Side-chain swaps in a minibinder for a VOC domain-containing protein

The target is a VOC domain-containing protein from Actinomycetes.

Target sequence: MSETTNTVNYFEIGTPDPEAARAFYGEVFGWEFGPAGPAGYGTVNQGAGGLWDTSGIGAGAWAVFYVEVTDIQASVDAALSHGAQTVLPLVDNGVILFTHLADPAGNRFGIWQRKSAD

Starting binder: GIKELLKNVLEALEERALKSPEELLEKEEYKGVPKDEVNPVAAYRFQQQFTSLGMAFRAMDDEDKKEFKELGKEGLKDKDPEMKEVFDELVAQ

Folding the sequences together gives this model.
């Protein structure tokens, strides 16, 4: 099959202590990490996920997943009709579309869609 | 396309460079934000933009990535050195 739809294919972990997080996930699961830079972001497993330093903004620790979809407006409409709430309204950044939602229990996650290349 | 993405990157880098709450409050995106919350809000907004650019790179082929890097280096030629450093971090991923 050429496409993966409605599946999780990216995640992010926020942490006030990225060095400790890298040690933990590296030792427990063998995850690999890219270098952290001045933005406070580093890749996880060659871009399968990301690791954010939240110490500078006091945001604490979190973990979110992202679902890739093929029709993001339809997915958003369906999610809202099933009790989701919008956290970040739909954004078109020129290459992708994405948004953040909260499920009915309040768990935040992202969904995104590739735009046609042509 | 990648031109729109670059515009968004440059705007995010410029917003990050504005460190004064007074300057940020002049922008429409910050209307109604309490002054003592402006810097946390700005940090959150930058984090979301940076994440969205990473996801966009997953959707790009090698030719688009090369063009994006070239246009970005050109657009940042005379800008704040910190903006160049953050851009270089993004495109090295």
């Amino acid at each position: 099959m050429s496409e993966t739809t409605n599946t999780v294919n990216y995640f992010e972990i926020g942490t006030p202590d990225p060095e400790a997080a890298r040690a933990f996930y590296g030792e427990v699961f063998g995850w690999e990490f890219g270098p952290a830079g001045p933005a406070g972001y580093g890749t996880v497993n060659q871009g399968a996920g990301g690791l954010w330093d939240t110490s500078g903004i006091g945001a604490g620790a979190w973990a979110v997943f992202y679902v890739e979809v093929t029709d993001i407006q339809a997915s958003v409409d369906a999610a809202l009709s099933h009790g989701a709430q919008t956290v970040l309204p739909l954004v078109d950044n020129g290459v992708i579309l994405f948004t953040h939602l909260a499920d009915p229990a309040g768990n935040r996650f992202g969904i995104w869609q590739r735009k046609s290349a042509d | 396309g990648i031109k729109e993405l670059l515009k968004n990157v440059l705007e995010a880098l410029e917003e990050r460079a504005l460190k004064s709450p007074e300057e940020l409050l002049e922008k429409e995106e910050y209307k109604g934000v309490p002054k003592d919350e402006v810097n946390p809000v700005a940090a959150y907004r930058f984090q979301q933009q940076f994440t969205s650019l990473g996801m966009a790179f997953r959707a790009m082929d090698d030719e688009d990535k090369k063009e994006f890097k070239e246009l970005g280096k050109e657009g940042l030629k005379d800008k704040d050195p910190e903006m160049k450093e953050v851009f270089d971090e993004l495109v090295a991923q």

Every structure and outcome we discuss comes from computer predictions assessed at the interface, and nothing has been measured.

We begin at the binder's N-terminus with Gly1Leu, which is disfavored by the calculation. Gly1 makes a backbone hydrogen bond with the backbone of target Gly94. The variant cannot be placed reliably on the target, so we have no new contacts to interpret. The starting sequence remains our working design.

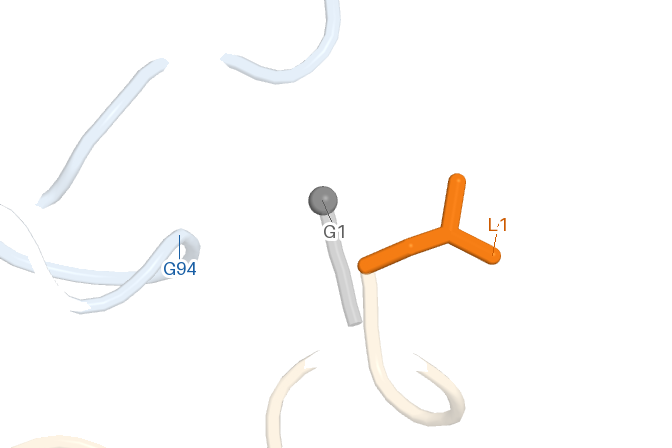
Gly1Leu beside target Gly94, with the old side chain in gray, the new one in orange and target residues in blue. The close-ups each come from a single predicted structure, whose polar contacts are dashed; the description keeps to bonds found in a majority of the models.

Gly54Ile, in helix 3, is predicted to boost binding greatly. The glycine has no consistent partner, whereas isoleucine rests against target Tyr41, and binder Arg58 gains a hydrogen bond to that same tyrosine. The likely explanation is that a hydrophobic side chain fills vacant space beside an aromatic ring. This variant becomes the working design.

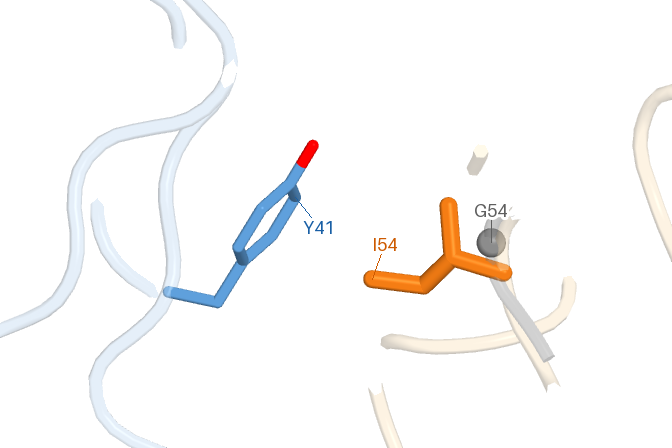
Gly54Ile with target Tyr41.

Back at the N-terminus, Gly1Thr is predicted to diminish binding. The backbone bond to target Gly94 survives, while binder Tyr44 loses touch with target Ile57. The local contacts offer no clear explanation, and we keep glycine.

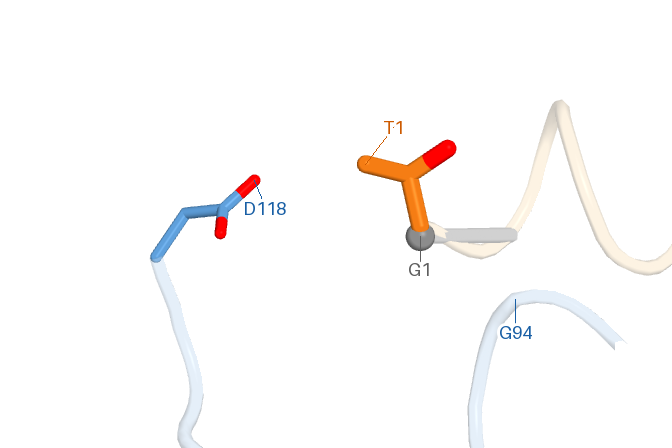
Gly1Thr with target Gly94 and Asp118.

Pairing Thr51Phe with Arg58Tyr in helix 3 is strongly disfavored. Thr51 hydrogen-bonds to target Glu12 and Trp52 and nestles against target Tyr66 and Phe98, while Arg58 bonds to target Tyr41 and the backbone of target Gly47. The variant yields no trustworthy arrangement of the complex. Bulky rings may disrupt these polar contacts, but we cannot divide the blame.

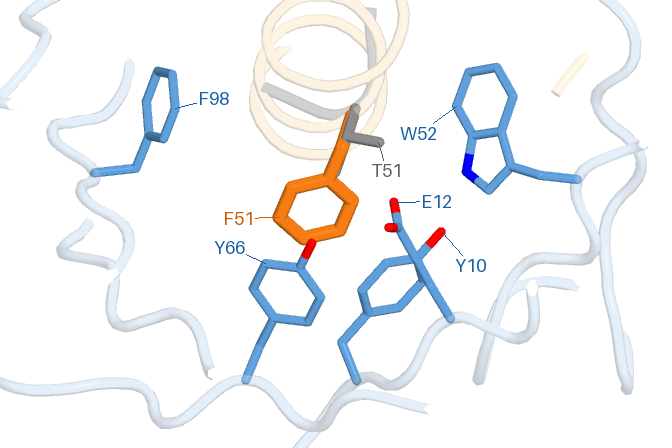
Thr51Phe among target Tyr10, Glu12, Trp52, Tyr66 and Phe98.

The calculation also disfavors Thr51Val, made on its own. Valine has nearly the shape of threonine, with a methyl in place of the hydroxyl. It still touches target Glu12 and Trp52 but cannot hydrogen-bond to them, which suggests that the hydroxyl matters even in these largely aromatic surroundings.

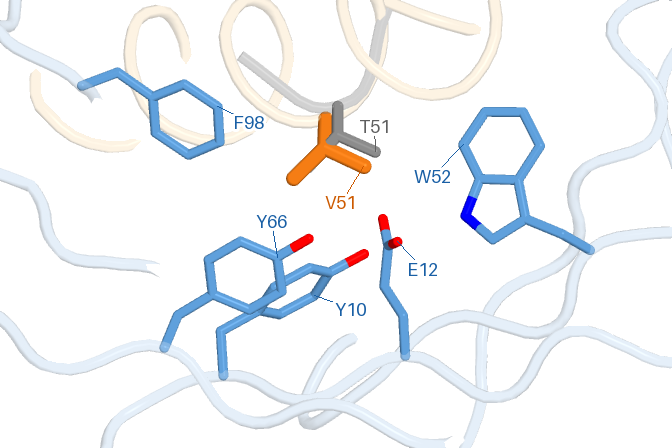
Thr51Val among target Tyr10, Glu12, Trp52, Tyr66 and Phe98.

Now take Tyr44Glu with Gln48Glu, a helix 3 pair that the calculation favors. Beforehand, Tyr44 hydrogen-bonds to target Arg108, which Gln48 only grazes. Afterward, Glu48 forms a salt bridge with that arginine, and Glu44 gives up the hydrogen bond but stays against target Ile57. The charge pairing plausibly drives the gain, though neither swap is tested alone. Both enter the working design.

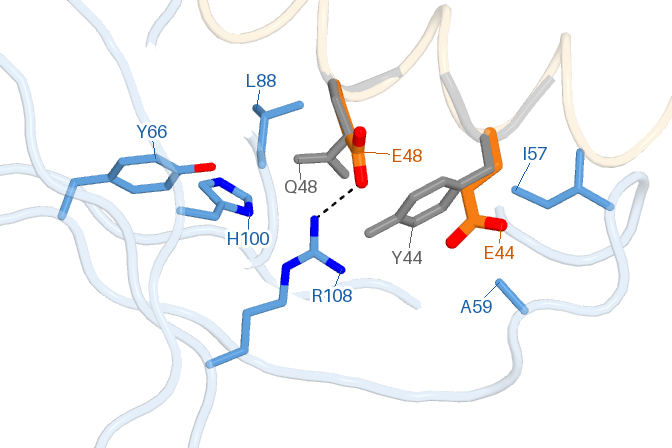
Tyr44Glu and Gln48Glu with target residues including Ile57, Leu88, His100 and Arg108.

Ala43Met, in the same helix, leaves predicted binding about where it was. Alanine already touches target Ile57, and methionine extends that contact to target Gly56. The extra reach seems to add little, so alanine stays.

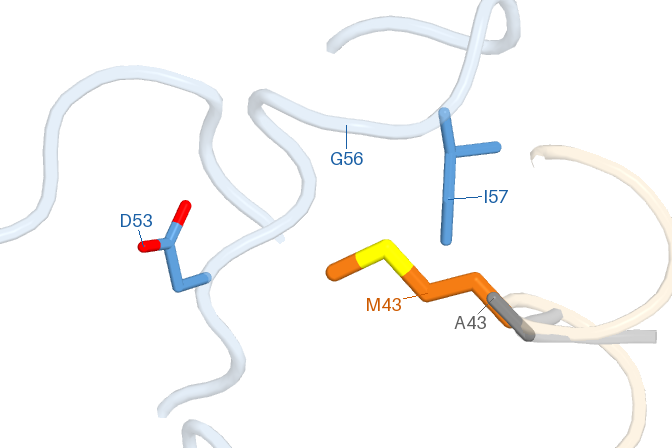
Ala43Met with target Asp53, Gly56 and Ile57.

Combining Arg16Lys in helix 1 with Arg58Thr in helix 3 is predicted to diminish binding. Arg16 hydrogen-bonds to the backbone of target Pro38, and Arg58 to target Tyr41 and Gly47. Neither replacement holds a lasting contact. Arginine's length and forked hydrogen-bonding tip probably matter at one or both sites, and we retain both arginines.

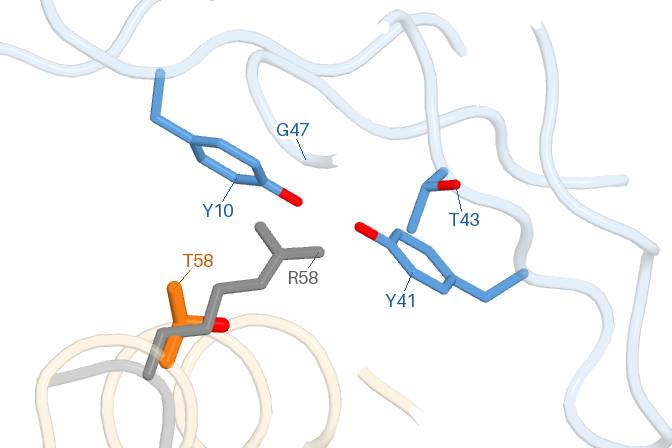
Arg58Thr with target Tyr10, Tyr41, Thr43 and Gly47.

Gln47Arg, in helix 3, is disfavored. Glutamine lies against target Trp52 and Ile57 and hydrogen-bonds to the backbone of target Asp53. Arginine keeps Trp52 and reaches target Trp62, but gives up Ile57 and the hydrogen bond. The shorter, neutral amide appears to fit this spot better.

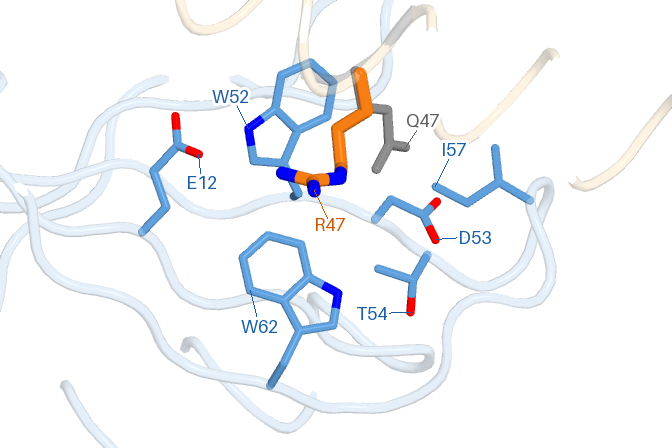
Gln47Arg with target residues including Trp52, Asp53, Ile57 and Trp62.

With Ala43Leu and Thr51Ser together, the calculation sees essentially no change. Leucine adds target Gly56, just as methionine does. Serine loses threonine's contacts with target Tyr66 and Phe98 but preserves the hydrogen bonds to target Glu12 and Trp52. Set beside the valine result, this supports a role for the hydroxyl, although the two swaps could be offsetting each other. Neither is carried forward.

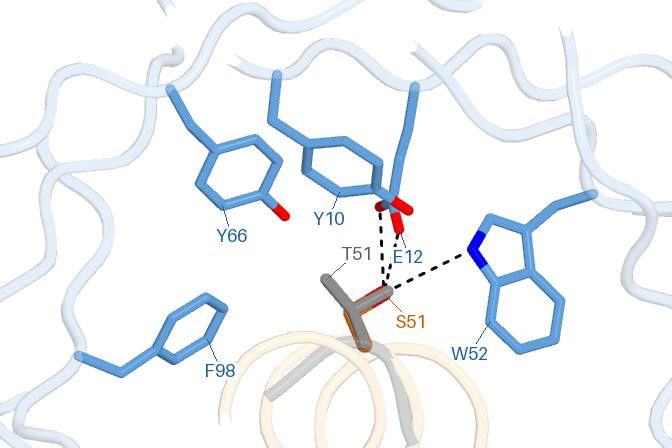
Thr51Ser among target Tyr10, Glu12, Trp52, Tyr66 and Phe98.

The helix 3 pair Thr51Met and Met55Leu is predicted to diminish binding. Met51 touches target Glu12 and Trp52 without hydrogen-bonding to them. Leu55 keeps the old methionine's partners, target Tyr10, Tyr66, Phe98 and Trp112, and adds target Ile96. Suspicion therefore falls on the missing hydroxyl, though binder Arg58 also loses its bond to target Tyr41, as it does in the valine variant.

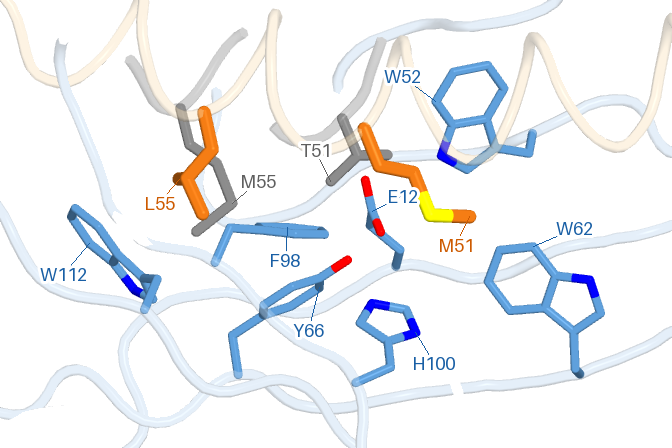
Thr51Met and Met55Leu with target residues including Glu12, Trp52, Tyr66, Phe98 and Trp112.

A variant carrying Ala56Tyr in helix 3 and Glu89Lys in helix 5 is heavily disfavored. Ala56 sits against target Val95 and Ile96, while Glu89 lies along the target loop from Gly37 to Ala39 and bonds to its backbone. In the variant, the whole binder docks differently: Tyr56 meets target Gly56 and Ile57, and Lys89 finds no regular partner. Crowding by the ring, the charge reversal or both could be responsible.

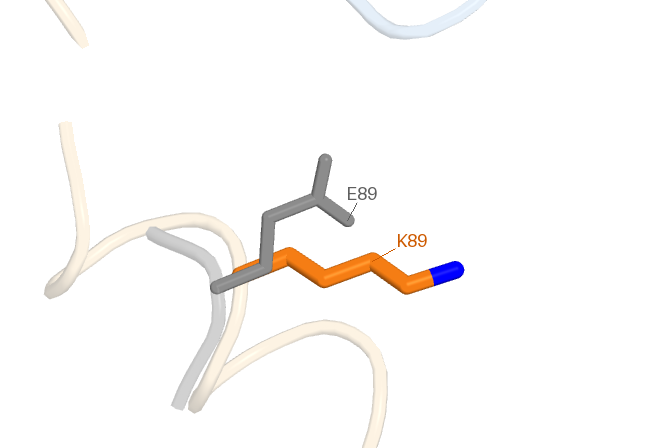
Glu89Lys, with the old binder overlaid on the new pose and no target residue near enough to draw.

In helix 1, Glu4Asn plus Leu5Gln is predicted to diminish binding. Asparagine removes a negative charge near target Asp92, which might seem helpful, but it only brushes target Gly94, where glutamate makes fuller contact. Gln5 keeps leucine's backbone bond to target Asn93 and its contact with target Val95, yet no longer fits snugly against Asn93. Looser packing may outweigh any relief from repulsion.

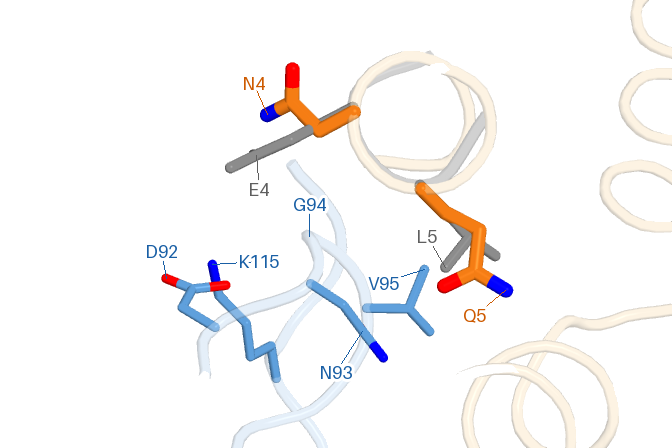
Glu4Asn and Leu5Gln with target Asp92, Asn93, Gly94, Val95 and Lys115.

The calculation disfavors Glu4Leu combined with Phe46Ile. Leu4 touches target Asn93 as well as Gly94, while in helix 3, Ile46 loses phenylalanine's glancing contact with target Ala39. Nearby, binder Glu44 leaves target Ile57, and binder Gln47 loses its bond to target Asp53. The cost may lie in these shifts along helix 3, but we cannot assign it to either swap.

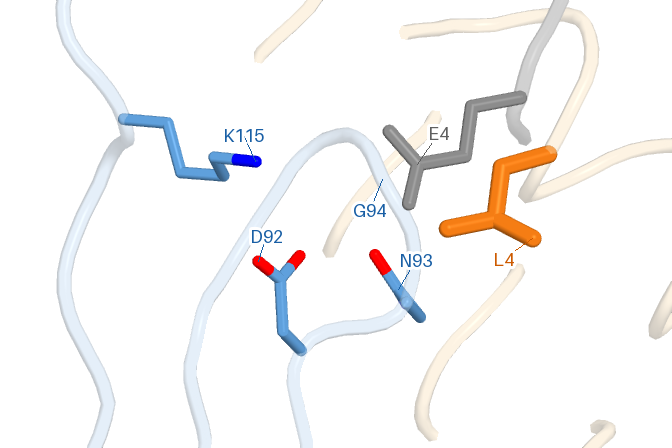
Glu4Leu with target Asp92, Asn93, Gly94 and Lys115.

When Phe50Ile accompanies Met55Leu in helix 3, predicted binding diminishes. Phe50 spans target Ala39 and Trp52, whereas isoleucine reaches only the tryptophan. Leu55 gains target Ile96 but this time loses target Phe98, and binder Gln47 again drops its hydrogen bond. The broad ring may be hard to replace, although leucine, never tested alone, could share the blame.

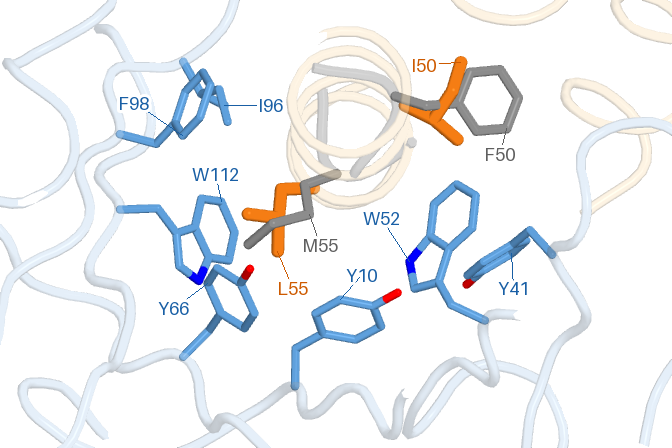
Phe50Ile and Met55Leu with target residues including Trp52, Tyr66, Ile96 and Phe98.

Met55Ile by itself is neither favored nor disfavored. Isoleucine trades target Tyr66 for target Ile96 and keeps target Tyr10, Phe98 and Trp112. This aromatic pocket seems to accept more than one hydrophobic shape. The working design keeps methionine.

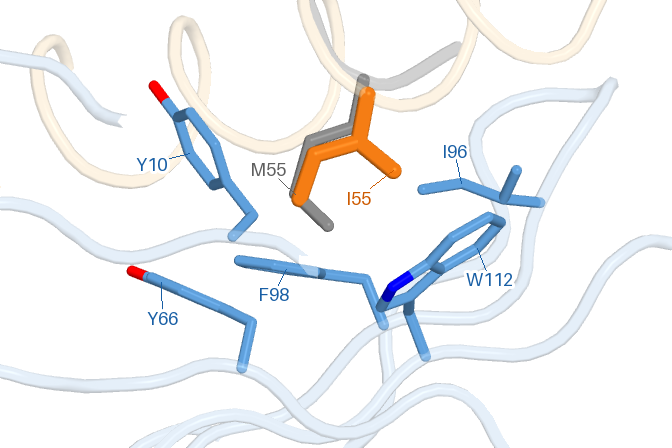
Met55Ile among target Tyr10, Tyr66, Ile96, Phe98 and Trp112.

Arg16Tyr, in helix 1, is disfavored by the calculation. Tyrosine hydrogen-bonds to the backbone of target Pro38, as arginine does, and elsewhere there is a mix of gains and a loss, mostly around target Asn93. The contacts do not account for this result, and arginine stays.

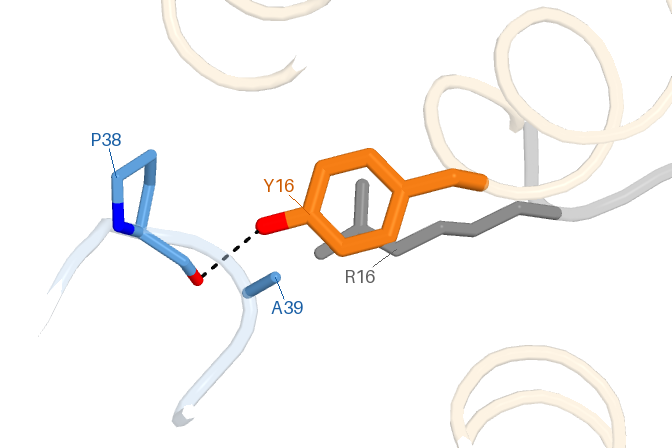
Arg16Tyr with target Pro38 and Ala39.

The best design overall thus carries Gly54Ile, Tyr44Glu and Gln48Glu. Its interface is modelled with confidence, and it is predicted to bind far better than the starting design.

Final binder: GIKELLKNVLEALEERALKSPEELLEKEEYKGVPKDEVNPVAAERFQEQFTSLIMAFRAMDDEDKKEFKELGKEGLKDKDPEMKEVFDELVAQ

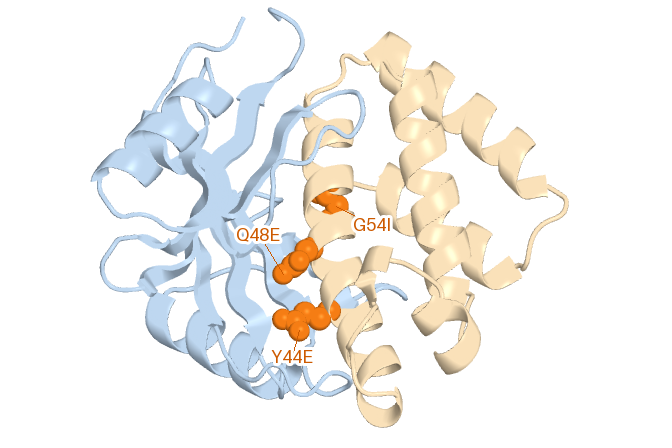
The final complex, with the target in pale blue, the binder in pale orange and the side chains that differ from the start as orange spheres.

So what does this target want from a binder? The predictions favor an interface carried by helix 3, with hydrophobic side chains set against the target's aromatic strands. The clearest case is Ile54 against target Tyr41. Alongside it go Phe50 against target Trp52, and methionine or isoleucine at binder position 55.

Within and around that patch, the predictions favor well-matched polar groups: a small hydroxyl-bearing residue at 51 for target Glu12 and Trp52, glutamine at 47 for the backbone of target Asp53, and glutamates at 44 and 48, the latter pairing with target Arg108. They also favor keeping the binder's Gly1 and Arg16 and, on the weaker evidence of paired swaps, its Glu4, Leu5, Ala56, Arg58 and Glu89.

Extra bulk at binder position 43 brings no predicted benefit. The changes to avoid are removing the hydroxyl at 51, putting arginine at 47 and, above all, placing aromatic rings at both 51 and 58 or combining a ring at 56 with a charge reversal at 89.